Mutations in a minibinder designed against an Ignisphaera PadR family transcriptional regulator

The target, a PadR family transcriptional regulator from Ignisphaera or possibly one domain of it, had the sequence: MVWPLRREFELNTVLGILYALSKGPAHGYEIMKRVREEFGFPKSPGVLYPALRKLLSVGYIEVAEEIRRGGRHLRVYRITDAGVKVLSEHMNRVEELKRVARGFKIFDEVGGNRLKEAIFRVVEILPSARREDIEELRSAINSFVEFLESFRKKMLSRSE

The starting binder, 71 residues long, had the sequence: ESYAELENKAIDVLDAILEASDDPKIREGTKAMYLFLMFGGSNDDDDDDDDVKEARRELPIFEAIYEAVVQ

Binder helix 1 lay along the target's N-terminal segment, from Pro4 to Phe9. Helix 2 met a hydrophobic target surface around Phe41 and Phe104, and helix 3 faced the target's Lys116, Glu117 and Phe120. All structures and binding effects described here were computed, and none was measured. Each mutant was built on the running best, initially the starting binder, and compared with it.

The first mutant had isoleucine in place of Phe39, alanine in place of Gly40, glutamate in place of Asp46 and aspartate in place of Glu58. Binder Phe39 had rested against target Phe41, Val100, Ala101 and Phe104, and the Gly40 backbone had hydrogen-bonded to target Lys43. Glu58 had paired with target Lys116, while Asp46 lacked a consistent partner. The combination was predicted to be severely damaging. No reliable complex emerged, and no single mutation could be blamed.

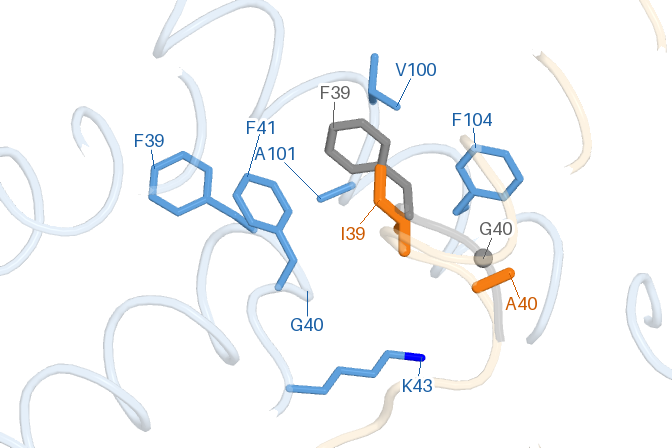
Isoleucine in place of Phe39 and alanine in place of Gly40 near target Phe41, Lys43 and Phe104, with old side chains gray, new ones orange and target residues blue. The close-ups each come from a single predicted structure, whose polar contacts are dashed; a bond that most other predictions lack is treated as absent in the text.

Glutamate was tried in place of Asp15, which touched target Pro4 and Leu5 from helix 1 and hydrogen-bonded to the backbone of Leu5 and Arg6. This was computed to be unfavorable. Glu15 kept target Pro4 and Arg6 but lost Leu5, suggesting that close contact with Leu5 mattered.

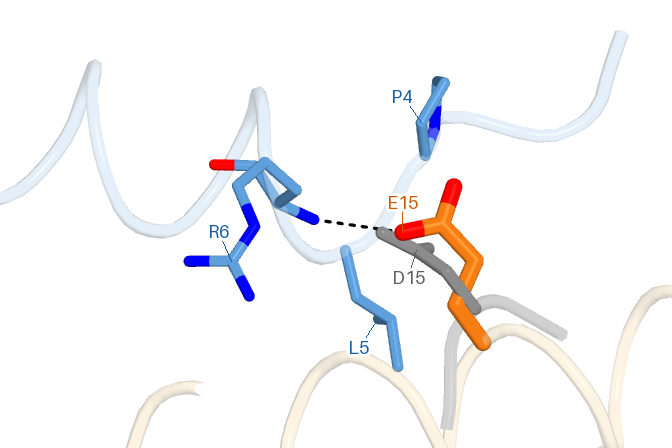
Glutamate in place of Asp15, with target Pro4, Leu5 and Arg6.

In helix 2, tyrosine went in place of Phe36, which lay against target Phe104, Phe107 and Lys116. The result was a predicted loss. Tyr36 hydrogen-bonded to target Asn113 and Lys116 but left Phe107, so the polar contacts may not have repaid the lost aromatic packing.

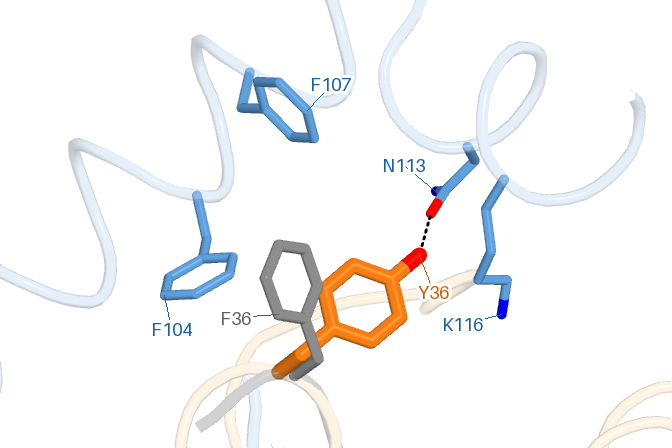
Tyrosine in place of Phe36, with target Phe104, Phe107, Asn113 and Lys116.

Leucine was put in place of Asp51, a helix 3 residue that grazed target Arg36 and Lys43. It was predicted to be advantageous and entered the running best. Leu51 settled against target Lys43, probably using the hydrocarbon stem of the lysine as a nonpolar surface.

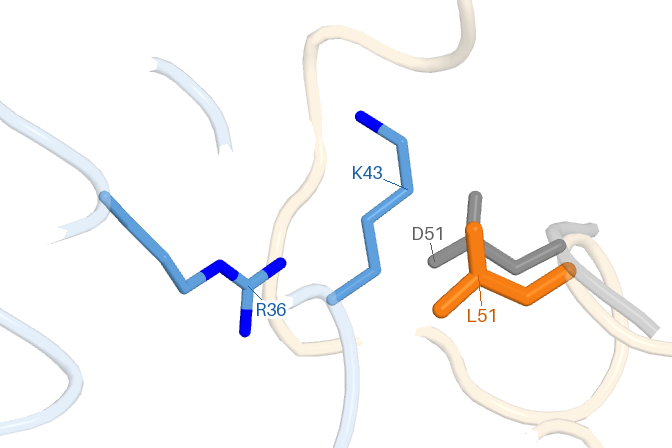
Leucine in place of Asp51, with target Arg36 and Lys43.

The next mutant had glutamate in place of both Lys9 and Asp15, phenylalanine in place of Tyr34 and glutamine in place of Arg57. Lys9 had no regular partner, and Asp15 held the target backbone at Leu5 and Arg6. Tyr34 touched target Leu5 and Phe9, bonding to the latter's backbone, while Arg57 met target Glu117 and Phe120. The set was predicted to be tolerated but was not kept. Phe34 retained its packing without the hydrogen bond, and Gln57 only brushed target Phe120. Here Glu15 stayed on target Leu5, perhaps softening its earlier cost.

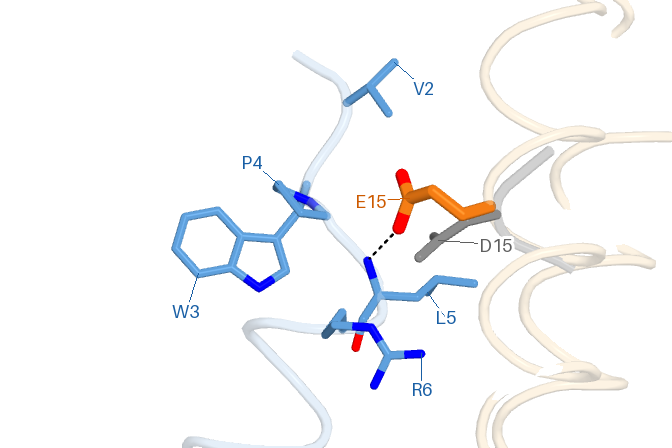
Glutamate in place of Asp15, beside target Val2 through Arg6.

Another mutant carried histidine in place of Tyr3, serine in place of Asn8, tyrosine in place of Lys31 and phenylalanine in place of Ile61. In the running best, Tyr3 touched target Lys43, Asn8 grazed target Phe9, Ile61 met target Phe120, and Lys31 had no stable contact. This mutant was computed to be favorable, and all four mutations were carried forward. His3 hydrogen-bonded to target Ser44, and Ser8 to target Arg6. Tyr31 covered target Leu5 and bonded to target Glu8, which binder Tyr34 now touched too, whereas Phe61 made no lasting contact. Fuller coverage of the N-terminal segment was a plausible cause, although no mutation could be credited alone.

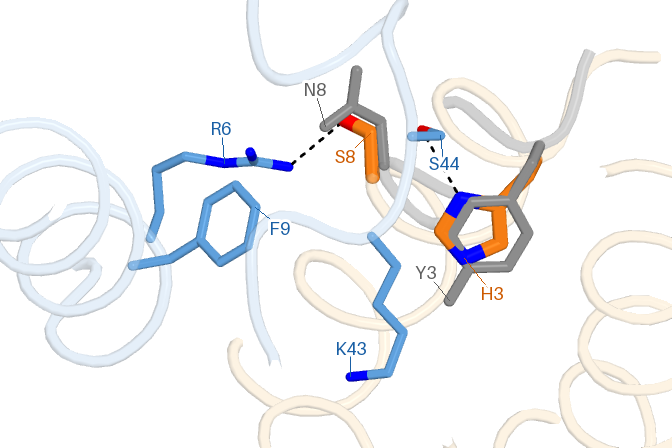
Histidine in place of Tyr3 and serine in place of Asn8, with target Arg6, Phe9, Lys43 and Ser44.

Tyrosine in place of Glu58 altered a helix 3 residue that formed a salt bridge with target Lys116 and touched target Phe120. The computed effect was neutral, and the mutation was dropped. Tyr58 found no steady partner, implying that the old contacts contributed little.

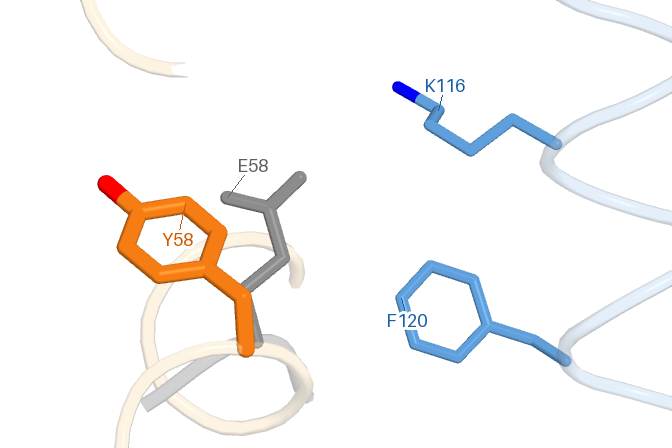
Tyrosine in place of Glu58, with target Lys116 and Phe120.

Tryptophan was introduced in place of Asn43, a loop residue whose backbone hydrogen-bonded to target Arg36. It was predicted to be tolerated, leaving the running best unchanged. Trp43 spread across target Glu38, Phe39, Gly40, Ala101, Phe104, Lys105 and Asp108, and the binder's Gly41 backbone bonded to target Asn113. These contacts did not explain the lack of a gain.

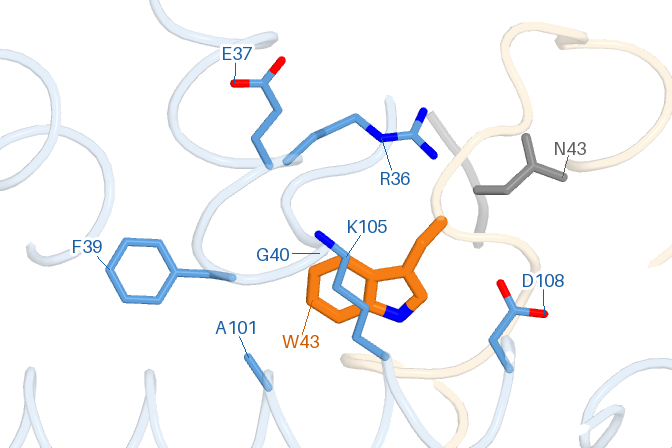
Tryptophan in place of Asn43, with target Arg36, Phe39, Lys105 and Asp108.

In helix 1, tryptophan went in place of Glu7, which leaned on target Phe9. This was predicted to be damaging. Trp7 reached target Phe9, Lys43 and Val47, but the backbone of binder Met38 lost its hydrogen bond to that lysine. The bulky ring may have disturbed the neighboring fit.

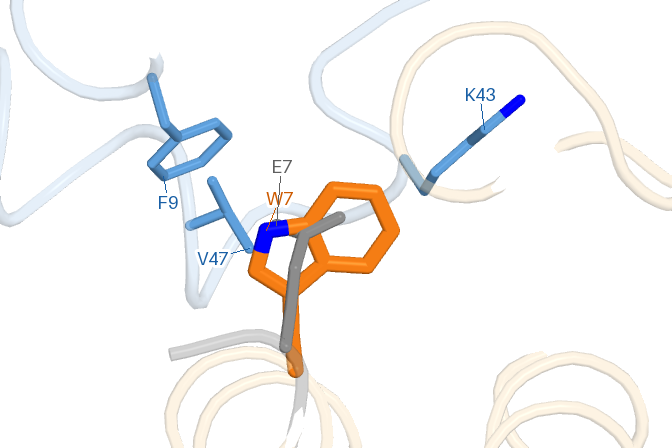
Tryptophan in place of Glu7, with target Phe9, Lys43 and Val47.

Tyrosine was tried in place of Glu54, another helix 3 partner of target Lys116. Predicted binding stayed about the same, and glutamate was retained. Tyr54 did not engage the target, so this salt bridge also seemed individually dispensable.

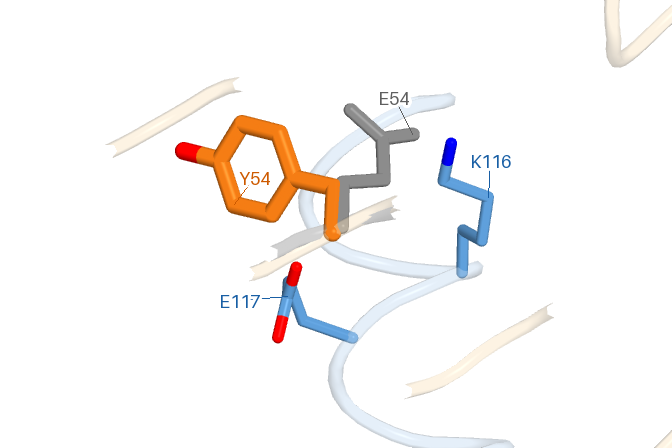
Tyrosine in place of Glu54, with target Lys116 and Glu117.

Valine in place of Ala16 was combined with asparagine in place of both Leu35 and Gly40, and lysine in place of Leu51. Ala16 had skimmed target Trp3, and Gly40 target Lys43 and Phe104, while Leu35 had rested on target Phe104 and Leu51 on target Lys43. A large predicted loss followed. The binder could not be placed reliably, possibly because nonpolar contacts were removed or the loop was strained.

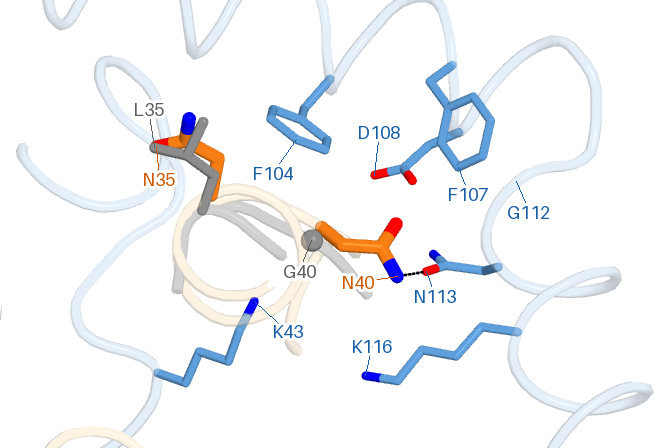
Asparagine in place of Gly40 and Leu35, near target Lys43, Phe104 and Phe107.

Arginine alone was then put in place of Gly40, the binder loop residue lying lightly against target Lys43 and Phe104. It was computed to be strongly unfavorable. As in every mutant lacking this glycine, no dependable binding arrangement was found, suggesting that the position needed glycine's small size or backbone freedom.

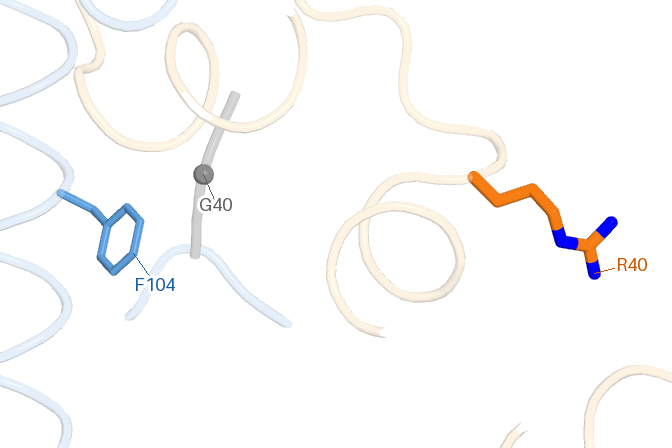
Arginine in place of Gly40 near target Phe104, with the mutant superimposed on the earlier design's pose.

Isoleucine in place of Leu35 changed a helix 2 contact with target Phe104. The mutation was predicted to be tolerated but was not adopted. Ile35 met the same ring, which apparently accepted either aliphatic shape.

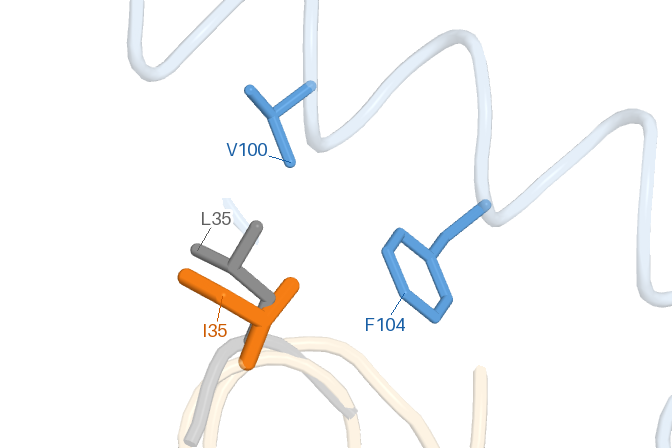
Isoleucine in place of Leu35, with target Val100 and Phe104.

Asparagine was tested in place of Asp12, which formed a salt bridge from helix 1 to target Arg6. Little change was predicted, and the running best stood. Asn12 hydrogen-bonded to the same arginine, so a neutral polar partner appeared sufficient.

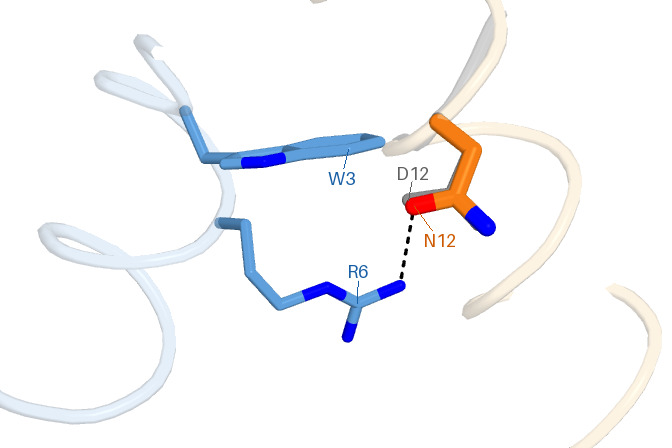
Asparagine in place of Asp12, with target Trp3 and Arg6.

In helix 2, glutamine went in place of Met38, which touched target Phe9 and Phe41 and bonded through its backbone to target Lys43. This gave a predicted gain and a new running best. Gln38 preserved those contacts and added hydrogen bonds to the target's Asn12 and Phe9 backbone. Binder Tyr34 also bonded to target Asn12, and binder Phe39 reached target Leu97. Similar to methionine in length, glutamine probably filled the same space while satisfying nearby polar groups.

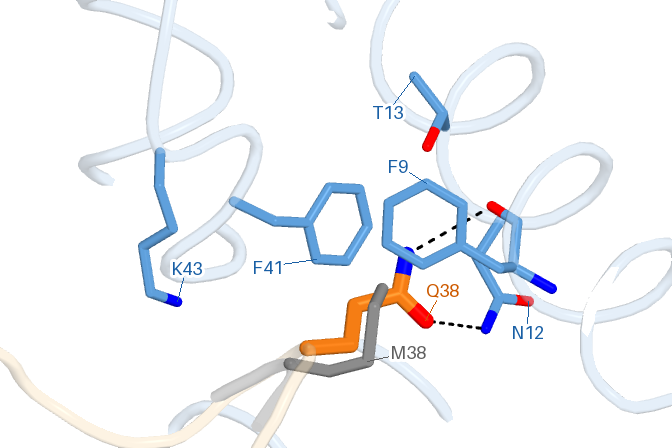
Glutamine in place of Met38, with target Phe9, Asn12, Phe41 and Lys43.

Glutamine was tried alone in place of Arg57, which paired with target Glu117 and lay on target Phe120. It was computed to be neutral and was set aside. Gln57 only grazed target Phe120 and Glu124, again suggesting a modest role for individual helix 3 salt bridges.

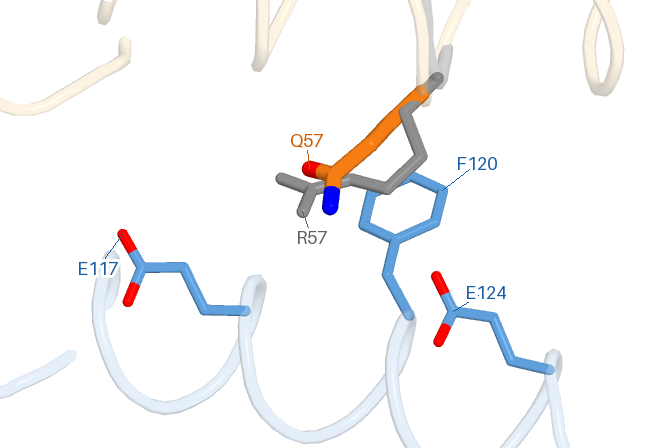
Glutamine in place of Arg57, with target Glu117, Phe120 and Glu124.

Alanine was put in place of Ser8, whose side chain and backbone both hydrogen-bonded to target Arg6. It was predicted to be tolerated, and serine stayed. Ala8 kept the backbone bond, so the hydroxyl was probably unnecessary.

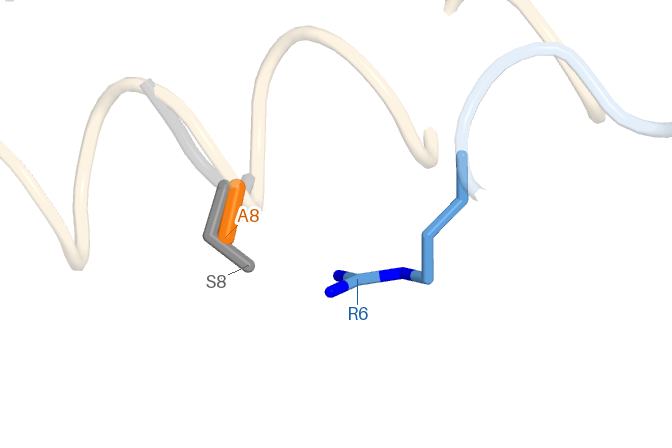
Alanine in place of Ser8, with target Arg6.

The best design overall carried His3, Ser8, Tyr31, Gln38, Leu51 and Phe61, giving a confidently modelled interface and a large predicted gain over the start. Its sequence was: ESHAELESKAIDVLDAILEASDDPKIREGTYAMYLFLQFGGSNDDDDDDDLVKEARRELPFFEAIYEAVVQ

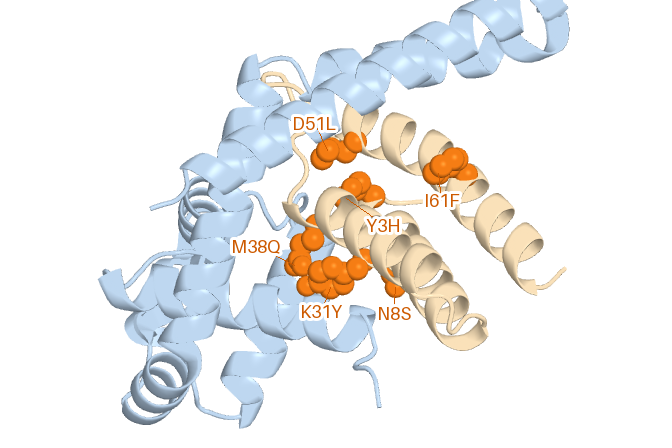
The whole final complex, with the target pale blue, the binder pale orange and side chains that differ from the start as orange spheres.

Overall, the predictions favored a binder that closely followed the target's N-terminal segment and covered the hydrophobic surface around target Phe104. Along the segment, they preferred aspartate at binder position 15 and glutamine at 38, both bonding to the target backbone. Tyrosines at 31 and 34 combined packing with hydrogen bonds, although neither was tested alone. On the hydrophobic surface, they favored phenylalanine over tyrosine at 36 and accepted leucine or isoleucine at 35. Binder Phe39 packed extensively there but was changed only in combination. Leucine was preferred to aspartate at 51, beside target Lys43.

Serine or alanine served at binder position 8, and aspartate or asparagine at 12, while the salt bridges from 54, 57 and 58 could each be spared. Extra contact from tryptophan at 43 brought no predicted benefit. The predictions argued against tryptophan at 7 and, most strongly, against replacing the binder's glycine at 40.